User: The target is a UPF0113 domain-containing protein from the TACK group.

Target sequence: MKAKAITNFLSGLGVPLVINPDLVIEKNGRYYLTNPVLKQIIRQDFFYAGVFLGKVKNGKFFPSFNLLTMISKKGANRIIIDKKSAWLFICGRDILVKGVIRILGPAKKNSNVLVVNEFGECLGFGKIVGNLSNKERSNDVAVQNVSDIGDFLRRER

Starting binder: GLEEIKERIERIAKEFGGEDYELLDVFEEEKEGMTFLIATALTEDKVIILVEDEDGQVYLFIFPREKIKDPKDNLDELLKAVLEFVIEMIRLFQ

Predicted complex (target, then binder):
């Protein structure tokens, strides 16, 4: 069940990676990806190990920022936004159509999309709520902020 | 660099063990055409391993010390397992 929620999140971003549920370990509501050898080493107890994937709460997956960064390198669906929009996004703001420089992958309404700056750095992800290509509605909200690196830094480093 | 990973593991070790941590090693390892920075440290009850890949991605491992007999002499197999895991993850997310 938990691995299914994680796999569904990845698939929704165009990352067809299927997470083997036998290699996912839960500790204190946090989920870590392992391999067979590491799993045997940690099967009794550990404090931190593997790749931290995120949390699952009420059947919903909340990805770690580490996971978002890793999948941005694997070609997840993403938008490249301009410098001003990147700054506003990190401050918690939504992305307007005019701030979208480039769209990489499908951009269907209500789908998730990674948010990437002009240098290729993942800033977080959002939900597509508008038509990203409609320049005549350039001041419309295109992507709703769901998770941004600024929020992570404000809470904990 | 090696100084940065050293500072990072010392901060982590101090958080878990206070002033009674022991830095074991900080070194560079090449495996399968990739270069890694590796740091290891001990506290009273924990073994800490930190691995940094070429992209600056950091992988942290903290295990109970009791799982390793004489850790000052016997980390090689654990480090091999950890490094192989990191390589597998790099390839998985590549």
């Amino acid at each position: 069940m938990k691995a299914k929620a994680i796999t569904n999140f990845l698939s929704g971003l165009g990352v067809p990676l299927v997470i083997n549920p036998d290699l996912v370990i839960e500790k204190n509501g946090r989920y870590y990806l392992t391999n067979p050898v590491l799993k045997q080493i940690i099967r009794q107890d550990f404090f931190y190990a593997g790749v931290f994937l995120g949390k699952v709460k009420n059947g919903k997956f909340f990805p770690s920022f580490n996971l978002l960064t890793m999948i941005s390198k694997k070609g997840a669906n993403r938008i490249i936004i301009d410098k001003k929009s990147a700054w506003l996004f990190i401050c918690g703001r939504d992305i307007l159509v005019k701030g979208v420089i480039r769209i990489l992958g499908p951009a269907k309404k209500n789908s998730n999309v990674l948010v990437v700056n002009e240098f290729g750095e993942c800033l977080g992800f959002g939900k597509i709520v508008g038509n990203l290509s409609n320049k005549e509605r350039s001041n419309d909200v295109a992507v709703q902020n769901v998770s941004d690196i600024g929020d992570f830094l404000r809470r904990e480093r | 660099g090696l100084e940065e990973i050293k500072e990072r593991i010392e901060r982590i070790a101090k958080e878990f063990g206070g002033e009674d941590y022991e830095l074991l090693d900080v070194f560079e390892e090449e495996k399968e055409g990739m270069t890694f920075l590796i740091a290891t440290a001990l506290t009273e009850d924990k073994v800490i391993i930190l691995v940094e890949d070429e992209d600056g991605q950091v992988y942290l491992f903290i295990f109970p010390r009791e799982k390793i007999k004489d850790p000052k002499d016997n980390l090689d197999e654990l480090l091999k397992a950890v490094l192989e895991f990191v390589i597998e993850m790099i390839r998985l997310f590549q």

No experimental measurements are used here; structures and binding effects alike are computational predictions.

Should the binder mutant with Gln57→Glu and Pro64→Gly bind worse than the parent sequence?

Model: Yes, it is predicted to bind worse. Position 57 trades a hydrogen bond to target Asn66 for a salt bridge with Lys73. Pro64 rests against target Asp45 and Phe47, whereas glycine only grazes Phe47. Either substitution could be responsible.

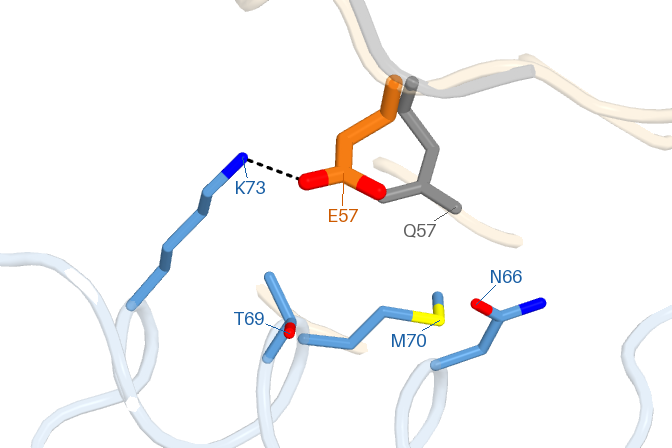
Gln57→Glu near target Asn66 and Lys73, with the old side chain gray, the new one orange and target residues blue. Here and below, any dashes link polar atoms that lie close in one sampled model; the text goes by what most predictions agree on, which may be fewer bonds.

User: Should I expect Asp55→Asn with Phe61→Tyr to leave binding intact, or change it?

Model: Change it, much for the worse, with no reliable complex predicted. Asp55, in a loop, hardly reaches target Lys73, but Phe61, on strand 4, lies against target Leu38 and Ala49. That nonpolar patch may not accommodate a hydroxyl.

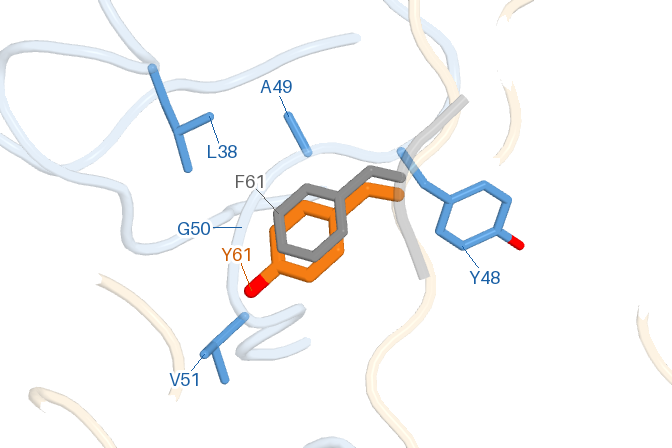
Phe61→Tyr beside target Leu38 and Ala49.

User: Does the mutant with Phe63→Tyr and Gln94→Leu bind less well?

Model: Yes, far less well in the prediction, which finds no convincing arrangement. Phe63 meets target Ile42 and Ala49, where a hydroxyl could lack a partner. The terminal Gln94 hydrogen-bonds to target Lys74 through backbone, so its side chain may matter less.

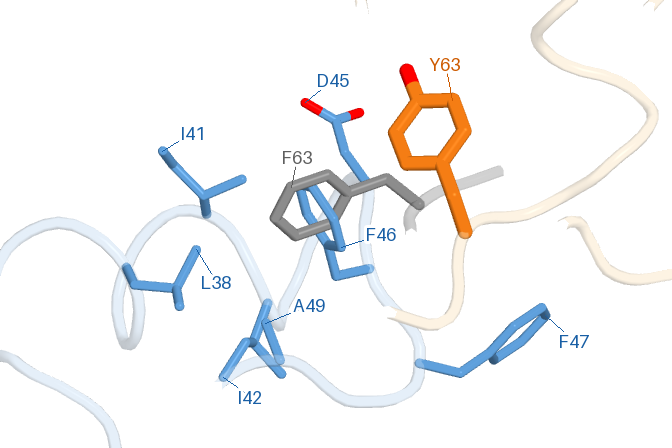
Phe63→Tyr beside target Ile42 and Ala49.

User: True or false: Phe85→Ser with Phe93→Gly makes a weaker binder.

Model: True, it is predicted to be far weaker, with no dependable placement. On helix 2, Phe85 nestles among target Leu33, Thr34, Asn35, Leu38, Gly50 and Val51, while Phe93 covers target Leu17, Leu33, Met70 and Ile71. Removing both rings probably empties much of the hydrophobic interface.

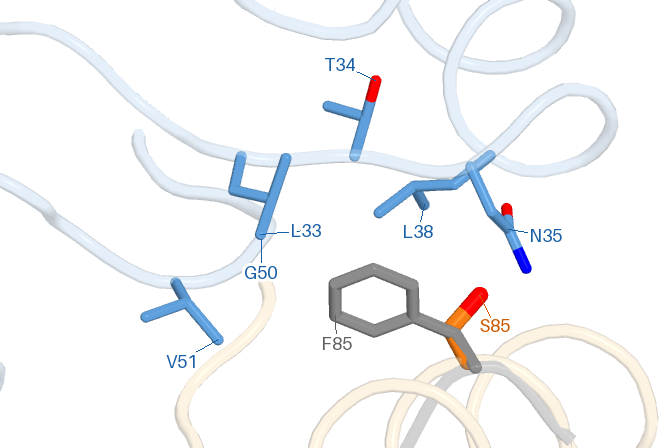
Phe85→Ser overlaid on the parent's pose, near target Leu33, Leu38 and Val51.

User: Is binding diminished with Phe61→Leu and Leu92→Tyr?

Model: Yes, predicted binding is greatly diminished, and the pose is uncertain. Leucine may underfill Phe61's space by target Leu38 and Ala49. Tyrosine adds bulk and polarity where Leu92 touches target Leu17. The two effects cannot be separated.

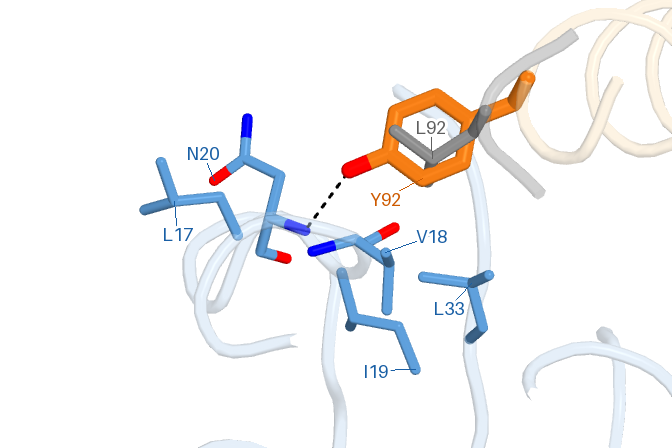
Leu92→Tyr near target Leu17, Ile19 and Leu33.

User: Should Pro64→Arg with Phe85→Met bind worse than the parent sequence?

Model: Yes, far worse by prediction, with no trustworthy pose. Arginine might seem suited to target Asp45, but it replaces proline's compact fit against that residue and Phe47. Methionine, though hydrophobic, lacks Phe85's broad, flat face.

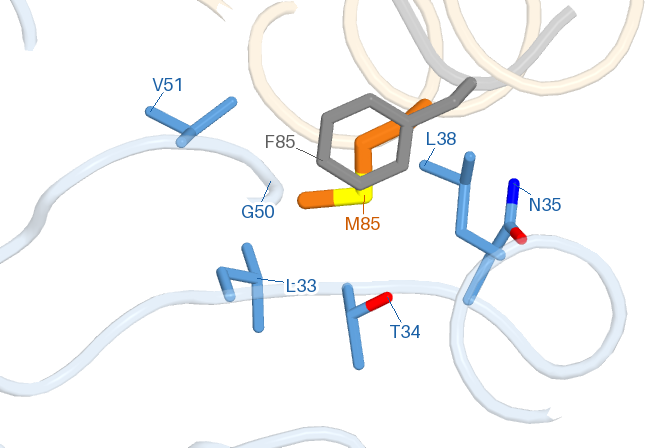
Phe85→Met among target Leu33, Asn35, Leu38 and Val51.

User: Would Gln57→Asp with Ile62→Met preserve binding, or change it?

Model: Change it, for the worse, in the prediction. Met62 keeps isoleucine's backbone hydrogen bonds and packing with target Phe47 and Tyr48. Asp57, like glutamate earlier, exchanges target Asn66 for a salt bridge to Lys73. That charge pair has accompanied a predicted loss both times, though never tested alone.

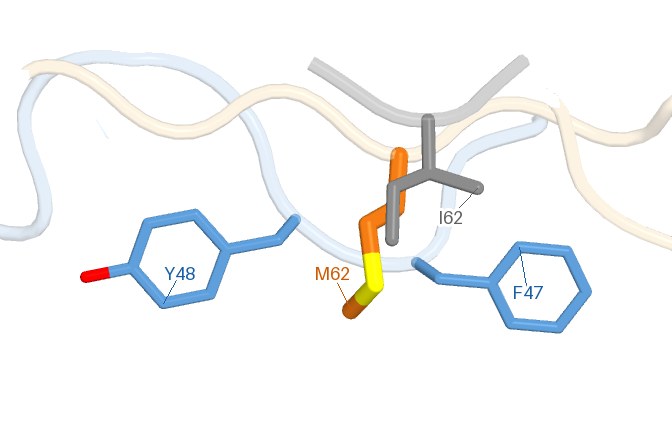
Ile62→Met against target Phe47 and Tyr48.

User: Does the mutant with Phe16→Tyr and Ala81→Asn bind less well?

Model: No, it is predicted to bind better, and it becomes the parent sequence. Position 16, in helix 1, makes no lasting target contact with either residue. On helix 2, Ala81 only brushes target Val37 and Ile41, while the longer asparagine settles against both. Filling that gap is a plausible explanation, although Tyr16 could contribute indirectly.

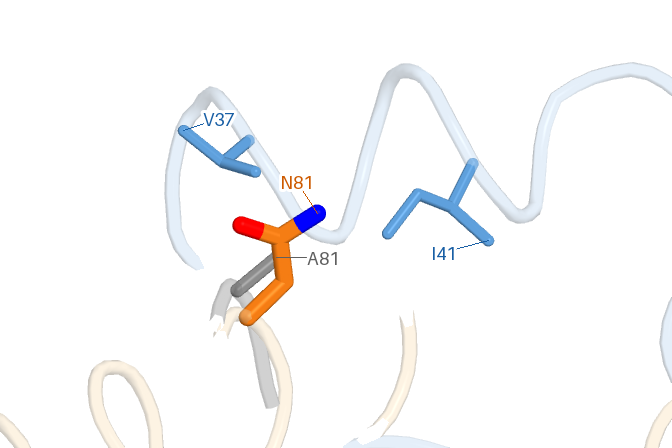
Ala81→Asn beside target Val37 and Ile41.

User: True or false: Val58→Phe with Phe61→Arg weakens binding.

Model: True, predicted binding is far weaker, and no clear pose emerges. Val58 scarcely meets target Asn66, and a ring there may crowd its surroundings. Arginine brings charge to the nonpolar patch at target Leu38 and Ala49, probably a poor match.

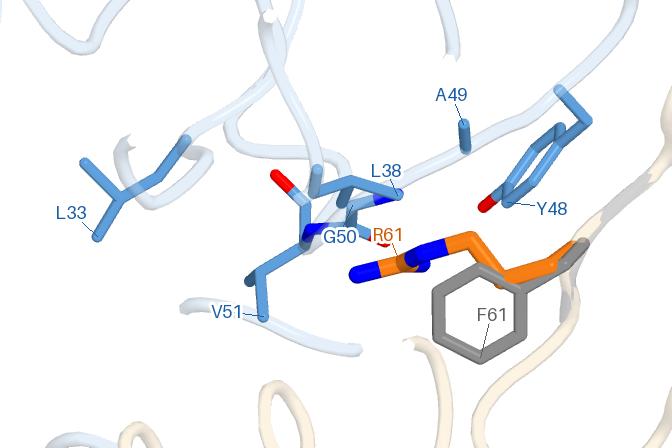
Phe61→Arg overlaid on the parent's pose, near target Leu38 and Ala49.

User: Is binding diminished with Tyr59→Ile and Phe93→Ile?

Model: Yes, sharply in the prediction, leaving the placement unresolved. In the current parent sequence, Tyr59 touches target Val51, and Phe93 spans target Leu17, Leu33, Leu67, Met70 and Ile71. Isoleucine remains hydrophobic but probably cannot match either ring's reach.

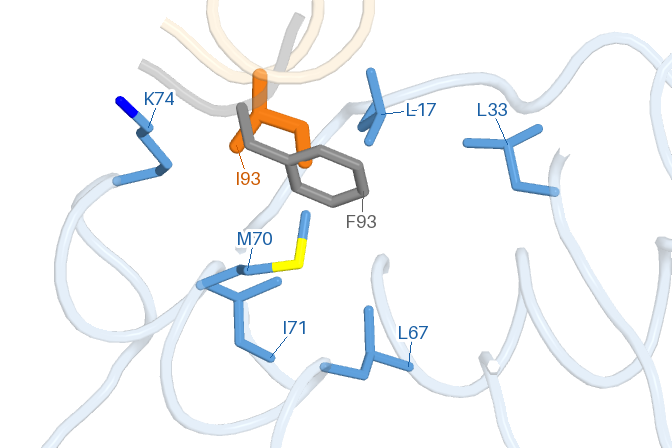
Phe93→Ile near target Leu17, Leu33, Met70 and Ile71.

User: Should Leu60→Ile with Ile62→Leu bind worse than the parent sequence?

Model: Yes, it is expected to bind worse. Both positions still meet target Tyr48, and Leu62 retains the backbone bonds and its contact with target Phe47. However, binder Pro64 loses its packing on target Phe47, as does binder Glu88 on target Asn35. Altered branching may subtly shift how the binder sits.

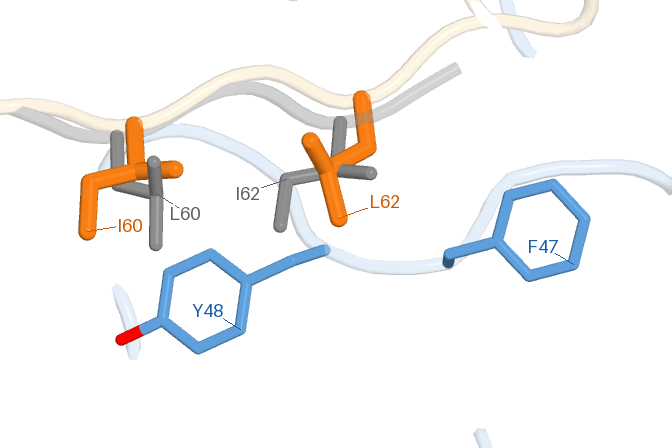
Leu60→Ile and Ile62→Leu beside target Phe47 and Tyr48.

User: Should I expect Pro64→Trp with Phe85→His to leave binding intact?

Model: No, the prediction is much worse, without a credible pose. Tryptophan may be too bulky for proline's place by target Asp45 and Phe47. Histidine keeps a ring at 85, but a smaller, more polar one that likely suits target Leu33, Leu38 and Val51 poorly.

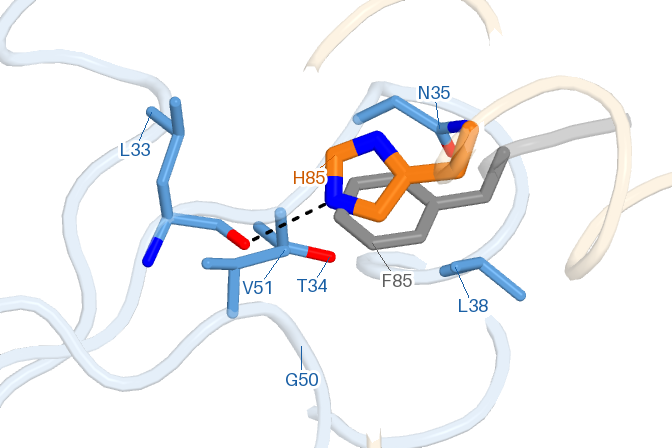
Phe85→His among target Leu33, Leu38 and Val51.

User: Does the mutant with Leu60→Met and Leu92→Phe bind less well?

Model: No, predicted binding improves, and this becomes the parent sequence. Met60 lies on target Tyr48 as leucine does. Phe92 extends beyond target Leu17 to Ile19 and Leu33, and binder Phe93 gains target Val51. Wider hydrophobic coverage may explain the gain, though neither substitution is isolated. The earlier Tyr92 mutant's poor showing could reflect its hydroxyl or the accompanying loss of Phe61.

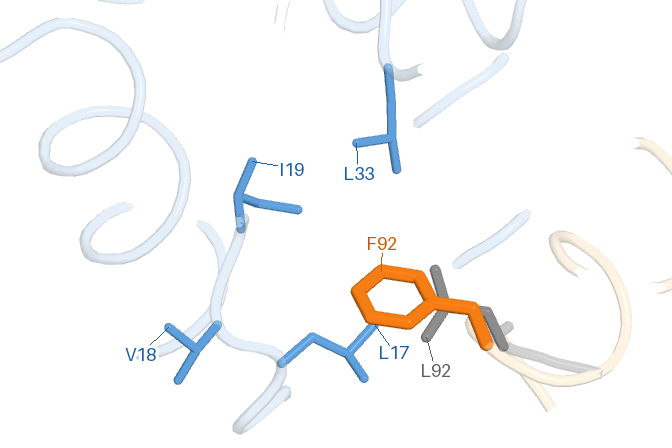
Leu92→Phe beside target Leu17, Ile19 and Leu33.

User: True or false: Ile62→Leu with Glu88→Lys makes a weaker binder.

Model: True, far weaker as modelled, with no settled pose. Glu88 on helix 2 hydrogen-bonds to target Asn35, and lysine cannot accept such a bond. Leu62 holds its contacts in the earlier mutant, so the charge reversal may add to the damage, though the parent sequences differ.

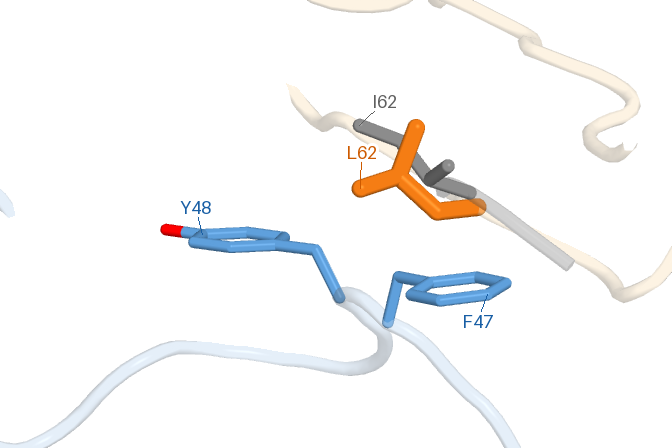
Ile62→Leu overlaid on the parent's pose, beside target Phe47 and Tyr48.

User: Is binding diminished with Asp55→Gln and Lys67→Gly?

Model: No, predicted binding is about the same, and the parent sequence stays. Position 55 skims target Lys73 either way, and Gly67 loses only a faint contact with target Gln44. Both loop positions appear peripheral.

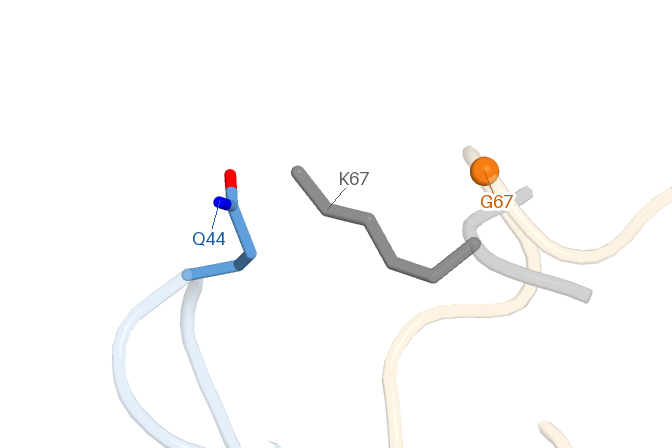
Lys67→Gly near target Gln44.

User: Should Tyr59→Asn with Ile62→Leu bind worse than the parent sequence?

Model: Yes, it is predicted to bind far worse. Tyr59 covers target Val51 and Met70, whereas asparagine merely grazes target Asn66. Leu62 still touches target Phe47 but loses Tyr48 and the backbone hydrogen bonds. Binder Asn81 and Glu88 also lose packing, despite a new salt bridge from binder Asp55 to target Lys73. Since Leu62 can keep those backbone bonds in another mutant, losing the Tyr59 ring may help unseat the strand.

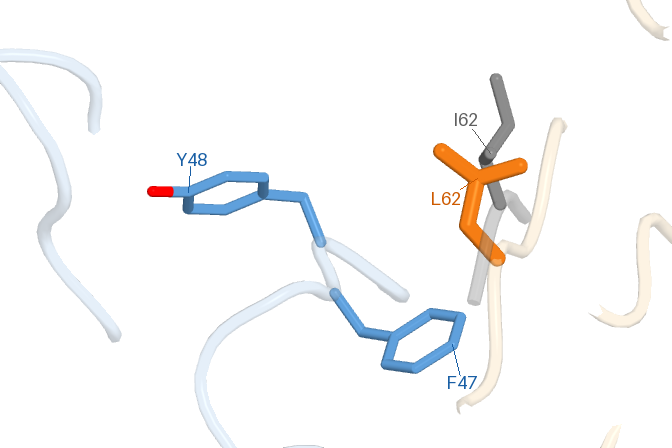
Ile62→Leu near target Phe47 and Tyr48.

User: Would Phe63→Met with Phe85→Met preserve binding, or change it?

Model: Change it, much for the worse, in the prediction. Phe63 now reaches target Leu38, Ile41, Ile42 and Ala49, but methionine keeps only Ile42. Met85 gives up target Leu33, Gly50 and Val51, and binder Leu78, Met89 and Phe93 lose contacts too. New bonds from binder Met60 to target Gly50 and from binder Lys67 to target Asp45 do not compensate. Flexible chains seem unable to replace this pair of rings.

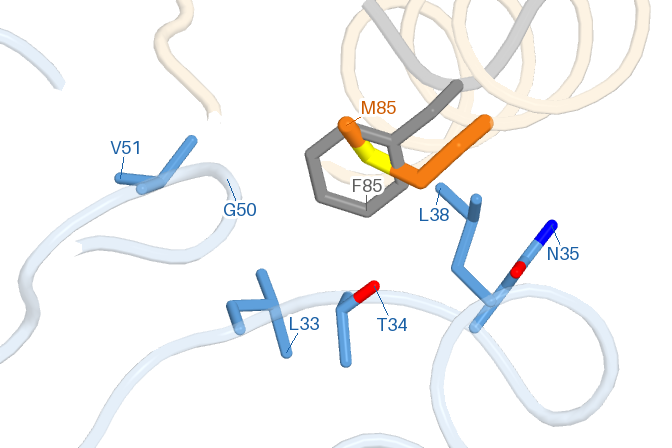
Phe85→Met near target Thr34, Asn35 and Leu38.

User: Which design is best overall, and what does this target want?

Model: The best carries Phe16→Tyr, Leu60→Met, Ala81→Asn and Leu92→Phe. It is predicted to bind far better than the starting binder, with a confidently modelled interface.

Final binder: GLEEIKERIERIAKEYGGEDYELLDVFEEEKEGMTFLIATALTEDKVIILVEDEDGQVYMFIFPREKIKDPKDNLDELLKNVLEFVIEMIRFFQ

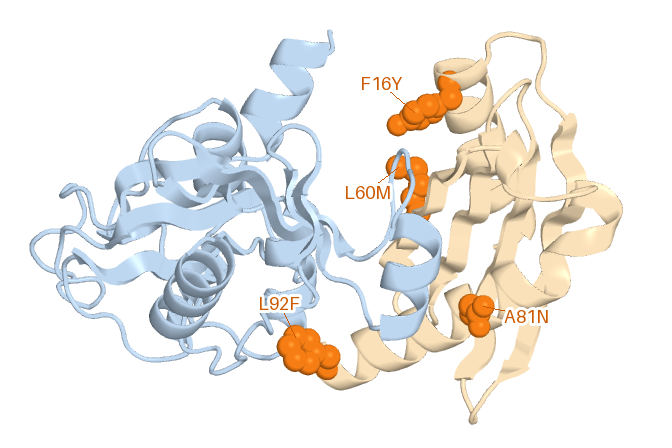
The final complex, with the target pale blue, the binder pale orange and side chains that differ from the start as orange spheres.

The predictions favor a strand and a helix covering a largely hydrophobic surface. On binder strand 4, they favor Ile62 pairing its backbone with target Phe47 and Tyr48, Met60 on target Tyr48, and compact Pro64 beside target Phe47. The rings of binder Tyr59, Phe61 and Phe63 cover target Val51, Ala49, Leu38 and Ile42.

On binder helix 2, they favor phenylalanine at 85, 92 and 93, over the patch around target Leu17, Leu33 and Val51. At the margins, binder Asn81 reaches target Val37 and Ile41, while binder Gln57 and Glu88 hydrogen-bond to target Asn66 and Asn35, respectively.

The predictions argue against shrinking the central rings, making them more polar, altering the branching along the strand, or trading packing for salt bridges. Because every mutant pairs two substitutions, these preferences at individual positions remain inferences.